A tryptophan, the only aromatic residue in its chain, sits in a loop just past a helix in a DUF4332 domain-containing protein from unclassified Chloroflexota. This protein is the target, and the binder is an antibody Fv. All structures here are computed, and computation, not measurement, also decides whether an edit strengthens, weakens or maintains binding.

Target: MDGLDRLPPRAGGSAAADVRIRALAVWPGLDRKKLARTCGDPVRVARLVERRTALPRESIIGILEGRS

Starting design: VH: QVQLVQSGGEVKKPGASVKVSCKASGYTLLLYAMSWVRQAPGQGLEWMGWIFAGAGNTNYEQKFQGRVTMTTDTSTGTAYMELRSLTSDDTAVYYCARLEFTVSDGALLLLMDVWGQGTTVTVSS VL: DIQLTQSPDSLAVSLGERATINCKSSQSLSDSSSGKDPLAWYQQKPGQPPKLLIYWASTRASGVPDRFSGSGSGTDFTLTISSLQAEDVAVYYCQQSYGTTITFGGGTKVDIK

Structure prediction before any mutation:
């Protein structure tokens, strides 16, 4: 099995794929179809994640974008 | 400068628990995972698990499921690893290490770029 | 689960000579779309914590001398020290992170002959 479970193809390029890969690595219980529908937009992905953590949205986006 | 400073060595009896602390400085603990790795005397490195500090999500190695609890206190920048029901087989140096979730070309790599100095835990009857 | 087997368990190499360390994975580590391998190498000197040397199988970490190089893909990986120095006496570990779990190889002790 390659790293994470295979994600369906998406528009949005490699940066969008990176966001989705990080999201699933940190929050493996995310719904893969809903995650795919975000097209890797960090704000849309953060909306999915907000229900699973008490973190503020800006921190979630920081994690998703790989920024310190 | 990024640093991880661990609590001092401990001597424990079988059946007890140990809680090792790891104080992070020089970076935003919230945005990284912390990995815990141990090394028994004369032996290799053994990964125990990681916690994503801000999210609180954990991934424990199967061997330690049910015996280990990893937590963070983001207000103090400190990570903790508690190991319960100790036996002499748990005698080891315990390391914390900052774990980076690195993604390149759609591939994921977890790497430990900064390590604490280690905490020696001795379990003797 | 993925097992990493290092060989040899130990080696002795004369100063200035080449040291070669192998790491074999029980299954391919390569990412199916990119071909990238989530494999890293660490150096541990006596009494010290491990230090990151190589990641993505062949990328040298910051500050690591260019005598250290990594190669290989899939299941077979190699760490090479092209001209062994006295300060390179250490135990070397490979590490994989396929699927967000981490496994270390058993280590290879490098000494001066």
């Amino acid at each position: 099995m390659d790293g994470l479970d295979r994600l369906p193809p998406r528009a949005g390029g490699s940066a969008a794929a990176d966001v989705r890969i990080r999201a699933l690595a940190v929050w493996p219980g995310l719904d893969r179809k809903k995650l795919a529908r975000t097209c890797g937009d960090p704000v849309r992905v953060a909306r999915l994640v907000e229900r699973r953590t008490a973190l503020p949205r800006e921190s979630i986006i920081g994690i998703l974008e790989g920024r310190s | 400068q990024v640093q991880l400073v661990q609590s001092g060595g401990e001597v424990k009896k079988p059946g007890a628990s140990v809680k090792v602390s790891c104080k992070a400085s020089g970076y935003t603990l919230l945005l990284y995972a912390m990995s815990w790795v141990r090394q028994a005397p004369g032996q290799g490195l053994e990964w125990m698990g990681w916690i994503f500090a801000g999210a609180g999500n954990t991934n424990y190695e199967q061997k330690f499921q049910g015996r280990v609890t990893m937590t963070t206190d983001t207000s103090t920048g400190t990570a903790y690893m508690e190991l319960r029901s100790l036996t002499s087989d748990d005698t080891a140096v315990y390391y914390c290490a900052r774990l980076e979730f690195t993604v390149s070309d759609g591939a994921l790599l977890l790497l430990m770029d900064v390590w604490g100095q280690g905490t020696t835990v001795t379990v003797s009857s | 689960d993925i097992q990493l087997t290092q060989s040899p368990d130990s080696l002795a190499v004369s100063l200035g000579e080449r040291a070669t360390i192998n790491c074999k994975s029980s299954q391919s580590l390569s990412d199916s779309s990119s071909g990238k391998d989530p494999l890293a190498w660490y150096q541990q000197k006596p009494g010290q914590p491990p230090k990151l040397l190589i990641y993505w199988a062949s990328t040298r970490a910051s500050g690591v001398p260019d005598r250290f190089s990594g190669s290989g893909s899939g299941t077979d990986f190699t760490l090479t020290i092209s001209s062994l120095q006295a300060e390179d006496v250490a135990v070397y570990y490979c590490q994989q992170s396929y699927g967000t779990t981490i496994t270390f190889g058993g280590g290879t002790k490098v000494d001066i002959k």

Binder residues carry H: or L: for the heavy or light chain, and target residues have no prefix. Numbering is sequential along each chain. Each variant is built on and compared with the incumbent, the best design so far.

## Heavy 52 and 101

H:Phe52 rests against Val26 and Ile63, and H:Phe101 against Ala25 and Val26. What follows from H:p.Phe52Tyr with H:p.Phe101Leu?

The modelled interaction gets weaker, and the starting design stays. No reliable pose emerges. A hydroxyl may suit this nonpolar patch poorly, or leucine may cover less of it than a ring.

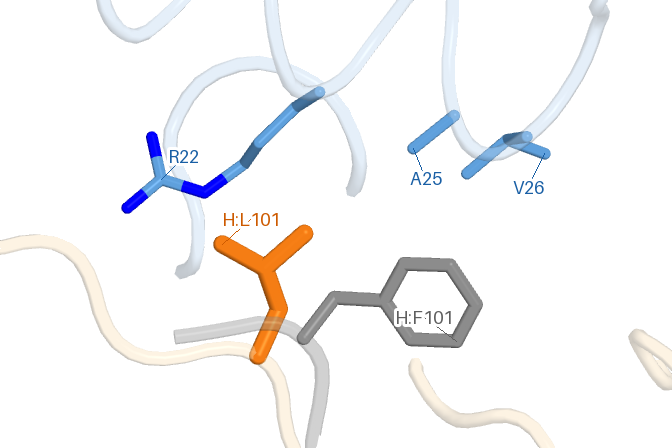
H:p.Phe101Leu overlaid on the earlier pose near Arg22, Ala25 and Val26, with the old side chain gray, the new orange and target residues blue. Here and below, any dashes link polar atoms that lie close in one sampled model; the text counts only contacts that most of the models share.

## Heavy 54 and light 32

H:Gly54 grazes Leu55, while L:Ser32 hydrogen-bonds to Asp2. How does H:p.Gly54Ala fare alongside L:p.Ser32Leu?

The pair is dropped, as the modelled interaction is much weaker and the pose uncertain. Leucine cannot replace serine's hydrogen bond, and alanine may strain or crowd CDR-H2; either could be responsible.

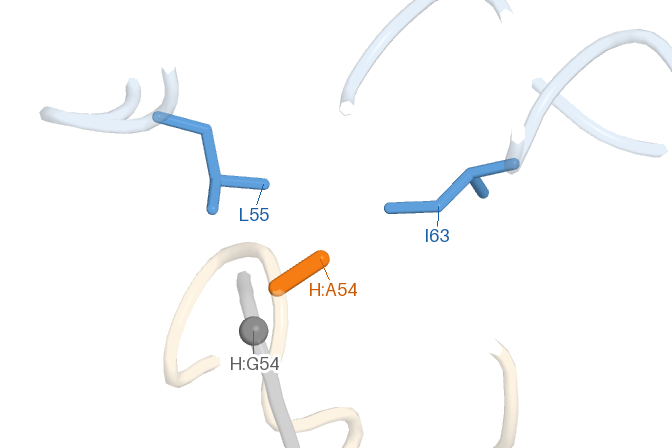
H:p.Gly54Ala overlaid on the earlier pose, with Leu55 and Ile63.

## Heavy 32

H:Tyr32 lies against the target's last residue, Ser68. What happens when H:p.Tyr32Phe removes its hydroxyl?

The modelled interaction holds roughly steady, so the incumbent remains. Phenylalanine meets Ser68 too, suggesting that the hydroxyl contributes little.

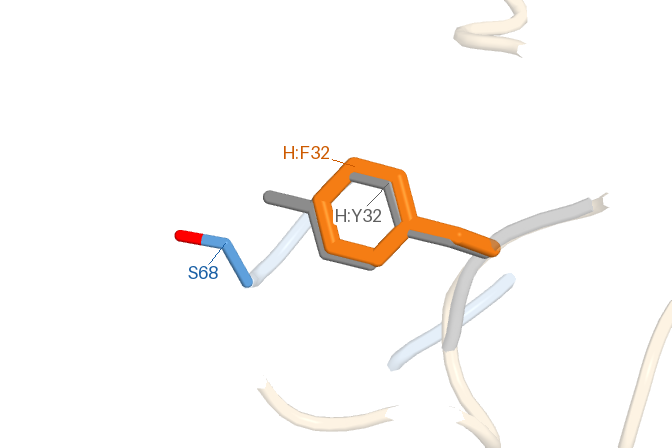
H:p.Tyr32Phe beside Ser68.

## Heavy 30 and 108

H:Leu30 brushes Leu55, Ser59 and Ile63, and H:Leu108 sits on Ile21. What do H:p.Leu30Ser and H:p.Leu108Thr do together?

They greatly weaken the modelled interaction and are discarded. The binder cannot be placed with confidence. Both edits shrink a leucine to a polar residue, probably giving up hydrophobic burial.

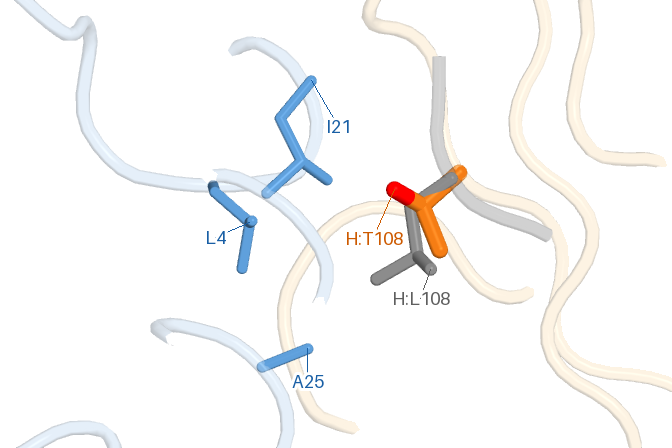
H:p.Leu108Thr overlaid on the earlier pose, with Leu4, Ile21 and Ala25.

## Heavy 32 again

H:p.Tyr32Arg replaces the ring against Ser68 with a long, positively charged side chain. How does the interface respond?

The modelled interaction gets stronger, making this variant the incumbent. H:Arg32 hydrogen-bonds to Ser68, which plausibly outweighs H:Leu31 losing touch with Gly62.

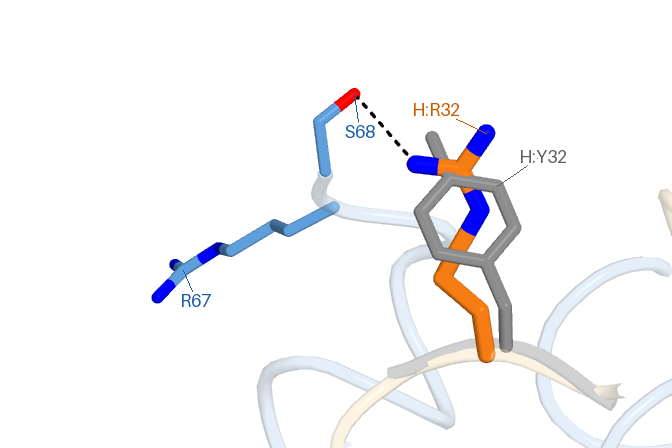
H:p.Tyr32Arg with Arg67 and Ser68.

## Isoleucine at heavy 32

H:Arg32 now hydrogen-bonds to Ser68. What comes of H:p.Arg32Ile?

Arginine stays, because the modelled interaction weakens. Isoleucine makes no lasting target contact. It cannot hydrogen-bond through its side chain and probably lacks the reach of arginine or the rings.

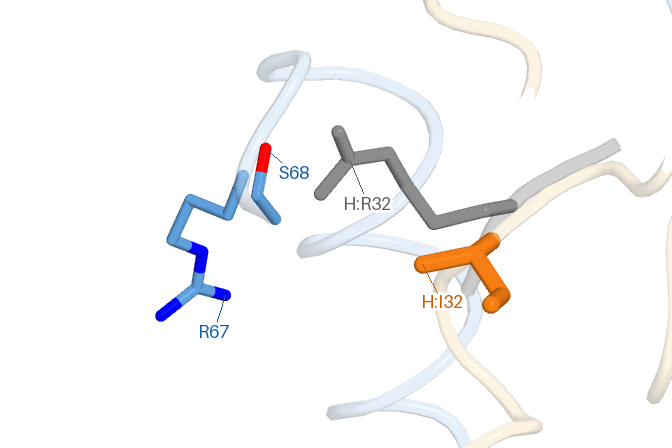
H:p.Arg32Ile with Arg67 and Ser68.

## Heavy 56 and 102

Neither H:Gly56 nor H:Thr102 touches the target consistently. What is the effect of H:p.Gly56Trp plus H:p.Thr102Ile?

A stronger modelled interaction carries both edits forward. H:Trp56 lies across Arg52, Thr53 and Ala54, while H:Ile102 has no persistent contact in this model. The backbones of H:Gly54 and H:Ala55 gain hydrogen bonds to Thr53 and Trp27 respectively, and H:Leu31 trades Ser59 for Leu55. H:Arg32 loses its bond to Ser68, and H:Leu108 leaves Ile21.

The broad indole may settle CDR-H2 against the target's loop, although its share cannot be separated from the isoleucine's.

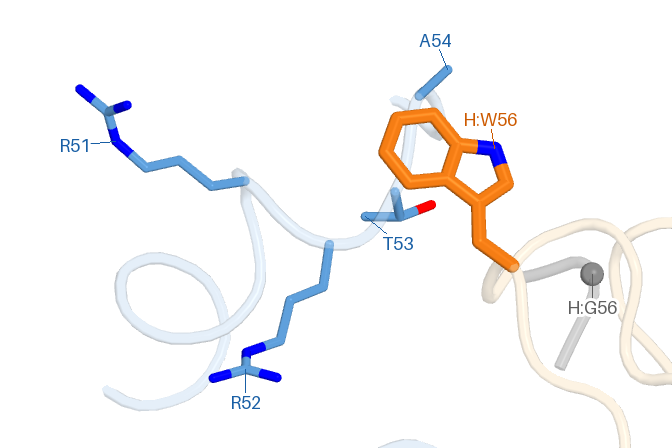
H:p.Gly56Trp with Arg51, Arg52, Thr53 and Ala54.

## Heavy 55

H:Ala55 nestles against Trp27 and hydrogen-bonds to it through its backbone. How does the longer side chain of H:p.Ala55Met fare?

The modelled interaction becomes far weaker, and alanine is retained. Methionine keeps the Trp27 contacts and also reaches Val26, Thr53, Leu55 and Ile63. However, H:Gly54 swaps its bond to Thr53 for one to Ala54's backbone, and H:Asn57 leaves Pro28. The extra bulk probably disturbs a close fit, so touching more residues need not help.

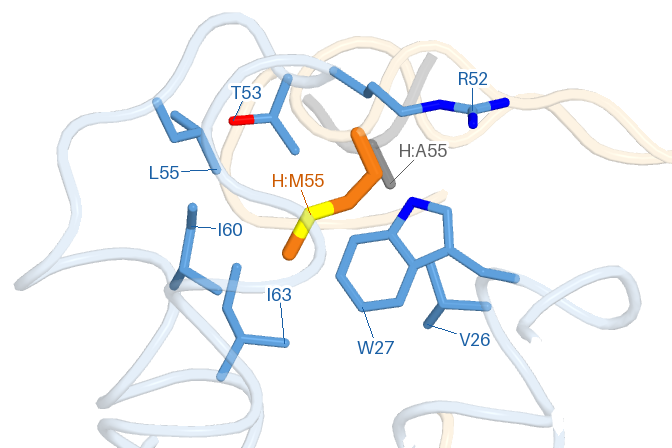
H:p.Ala55Met amid Val26, Trp27, Thr53, Leu55 and Ile63.

## Heavy 32 and light 29

H:Arg32 now merely leans on Ser68, and L:Leu29 has no regular target contact. Where do H:p.Arg32Tyr and L:p.Leu29Phe lead?

They lead to a stronger modelled interaction and a new incumbent. Neither new residue touches the target steadily, though H:Leu31 picks up Ser59 and Ile63 while H:Asn57 loses Pro28. Arginine may have become dispensable once its hydrogen bond was gone, but the contacts do not clearly explain the gain.

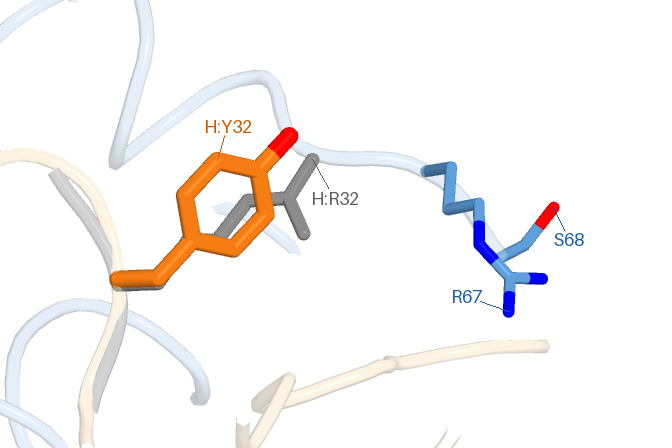
H:p.Arg32Tyr with Arg67 and Ser68.

## Heavy 55 and 101

H:Ala55 adjoins Trp27, while H:Phe101 covers Ala25 and Val26 and makes a backbone hydrogen bond to Arg22. What results from H:p.Ala55Ile with H:p.Phe101Trp?

The modelled interaction weakens sharply, and neither edit is kept. No dependable pose is found. Crowding at H:55 would agree with the methionine result, though the larger ring could also be at fault.

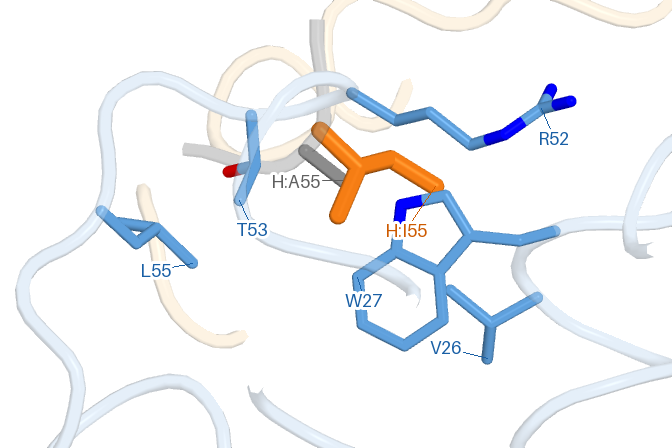
H:p.Ala55Ile with Val26, Trp27, Thr53 and Leu55.

## Heavy 106

H:Gly106 hydrogen-bonds to Asp18 through its backbone. What does H:p.Gly106Arg change?

The modelled interaction is essentially unchanged, and glycine stays. Arginine forms a salt bridge with Asp18 and hydrogen bonds to the backbones of Leu7 and Pro8, but it also approaches the like-charged Arg20. Nearby, H:Val103 trades Asp18 for other contacts. Repulsion and the cost of shedding water may cancel the gains.

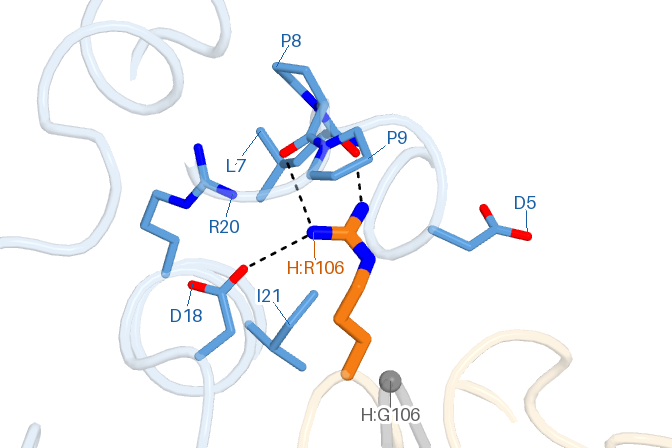
H:p.Gly106Arg with Leu7, Pro8, Asp18 and Arg20.

## Heavy 56 and 102 again

H:Trp56 spans Arg52 to Ala54, and H:Ile102 by now rests on Arg67 and Ser68. What about H:p.Trp56Gly together with H:p.Ile102Asp?

The incumbent stands, for the modelled interaction is far weaker. Neither replacement holds a target contact. The backbone bonds to Thr53 and Trp27 vanish, as does H:Leu30's contact with Leu55. This fits the idea that tryptophan steadies CDR-H2, although losing the isoleucine may also matter.

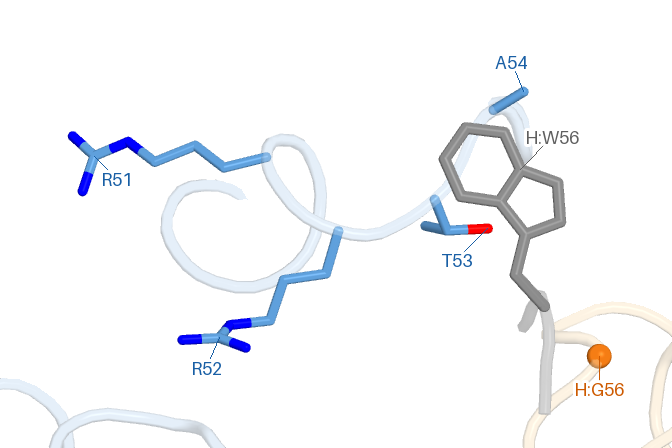
H:p.Trp56Gly with Arg51, Arg52, Thr53 and Ala54.

## Heavy 103 and 107

H:Val103 fits against Asp18, Ile21 and Arg22, whereas H:Ala107 has no steady partner. How do H:p.Val103Phe and H:p.Ala107Trp perform?

The modelled interaction gets much weaker, and both are set aside. The binder shifts, with H:Phe103 on Arg22 and Ala25 and H:Trp107 on Arg10. H:Gly106 loses its bond to Asp18, and H:Leu31 leaves Ser59 and Ile63. The added bulk likely unseats CDR-H3 from the helix.

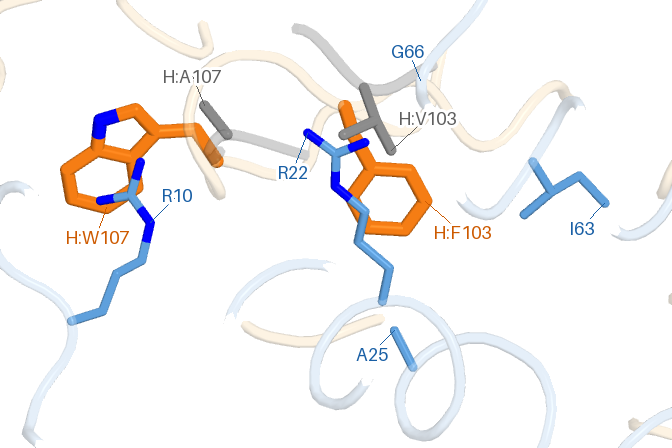
H:p.Val103Phe and H:p.Ala107Trp with Arg10, Arg22 and Ala25, the old binder overlaid on the new pose.

## Heavy 30

H:Leu30 touches Leu55. Does the different branching of H:p.Leu30Ile matter?

The modelled interaction stays about level, and leucine remains. Isoleucine also reaches Leu55, so either hydrophobic shape seems adequate, even though H:Leu31 loses Ile63 and H:Gly106 its bond to Asp18.

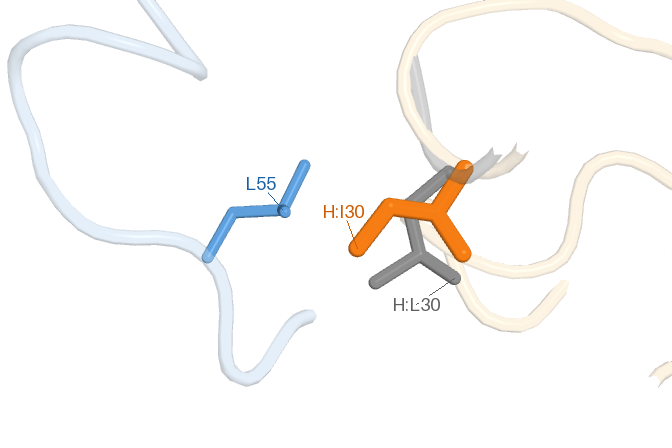
H:p.Leu30Ile beside Leu55.

## Heavy 101 and 108

H:Phe101 lies on Ala25 and Val26 with its backbone bonded to Arg22, and H:Leu108 now meets Ala25 too. What follows from H:p.Phe101Tyr and H:p.Leu108Phe?

A much weaker modelled interaction rules the pair out. With no trustworthy pose, the cause is uncertain, but enlarging both side chains may overfill the space around Ala25.

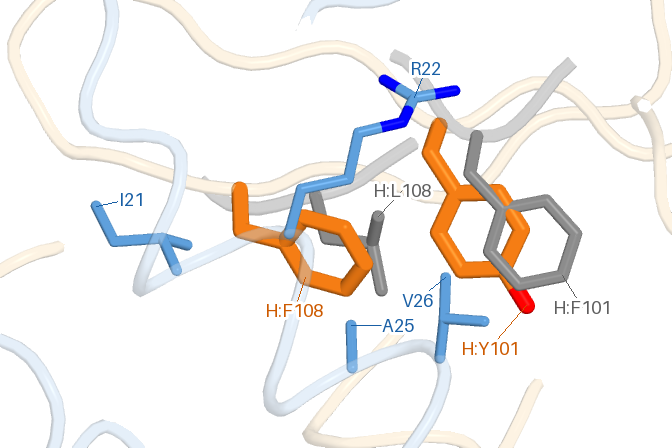
H:p.Phe101Tyr and H:p.Leu108Phe with Ile21, Arg22, Ala25 and Val26.

## Heavy 56 and light 55

H:Trp56 covers Arg52, Thr53 and Ala54, and the framework residue L:Tyr55 skims Arg67 and Ser68. What do H:p.Trp56Gln and L:p.Tyr55Arg bring?

The modelled interaction gets weaker, leaving the incumbent in place. Glutamine touches only Thr53, and L:Arg55 finds no stable partner. Reduced coverage of the loop is a likely cause, though positive charge near Arg67 could contribute.

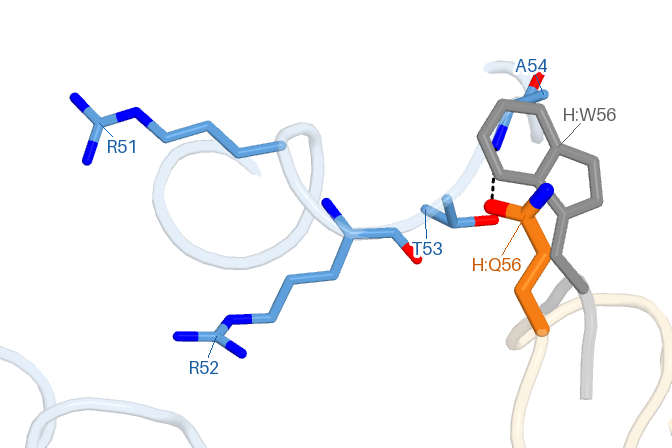
H:p.Trp56Gln with Arg51, Arg52, Thr53 and Ala54.

## The resulting design

The best design overall is the variant made by H:p.Arg32Tyr and L:p.Leu29Phe. With H:Tyr32 restored, it differs from the start by H:p.Gly56Trp, H:p.Thr102Ile and L:p.Leu29Phe. Its modelled interaction is far stronger than the starting design's, and its interface is confidently predicted.

Final design: VH: QVQLVQSGGEVKKPGASVKVSCKASGYTLLLYAMSWVRQAPGQGLEWMGWIFAGAWNTNYEQKFQGRVTMTTDTSTGTAYMELRSLTSDDTAVYYCARLEFIVSDGALLLLMDVWGQGTTVTVSS VL: DIQLTQSPDSLAVSLGERATINCKSSQSFSDSSSGKDPLAWYQQKPGQPPKLLIYWASTRASGVPDRFSGSGSGTDFTLTISSLQAEDVAVYYCQQSYGTTITFGGGTKVDIK

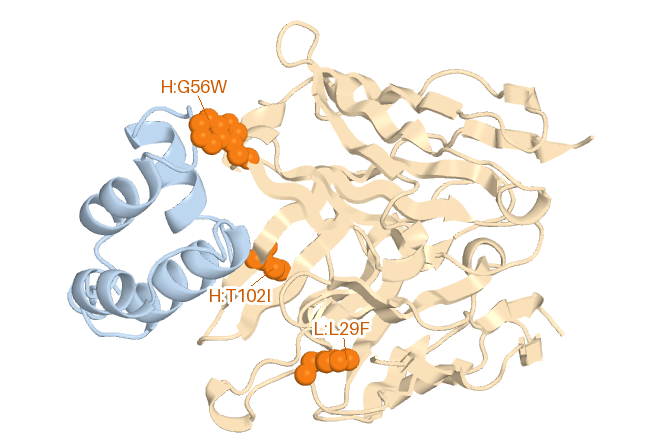
The whole final complex, target pale blue and binder pale orange, with side chains that differ from the start as orange spheres.

The predictions favor hydrophobic cover for Ala25, Val26, Leu55 and Ile63, supplied by H:Phe52, H:Phe101, H:Leu108, H:Leu31 and a leucine or isoleucine at H:30. Along the target's loops, they favor a broad ring at H:56 over Arg52 to Ala54 and a small residue at H:55 beside Trp27, with CDR-H2 backbone bonds to Thr53 and Trp27. Compact H:Val103 suits the helix at Asp18, Ile21 and Arg22. At the target's tail, H:Ile102 provides packing and H:Glu100 a salt bridge to Arg67.

The clearest thing to avoid is bulk at H:55. Predicted binding also suffers when CDR-H3 is enlarged around Ala25 and Arg22, or when contacting hydrophobic residues turn polar, though that evidence comes from paired edits. An added salt bridge at Asp18, with Arg20 close by, offers no predicted advantage.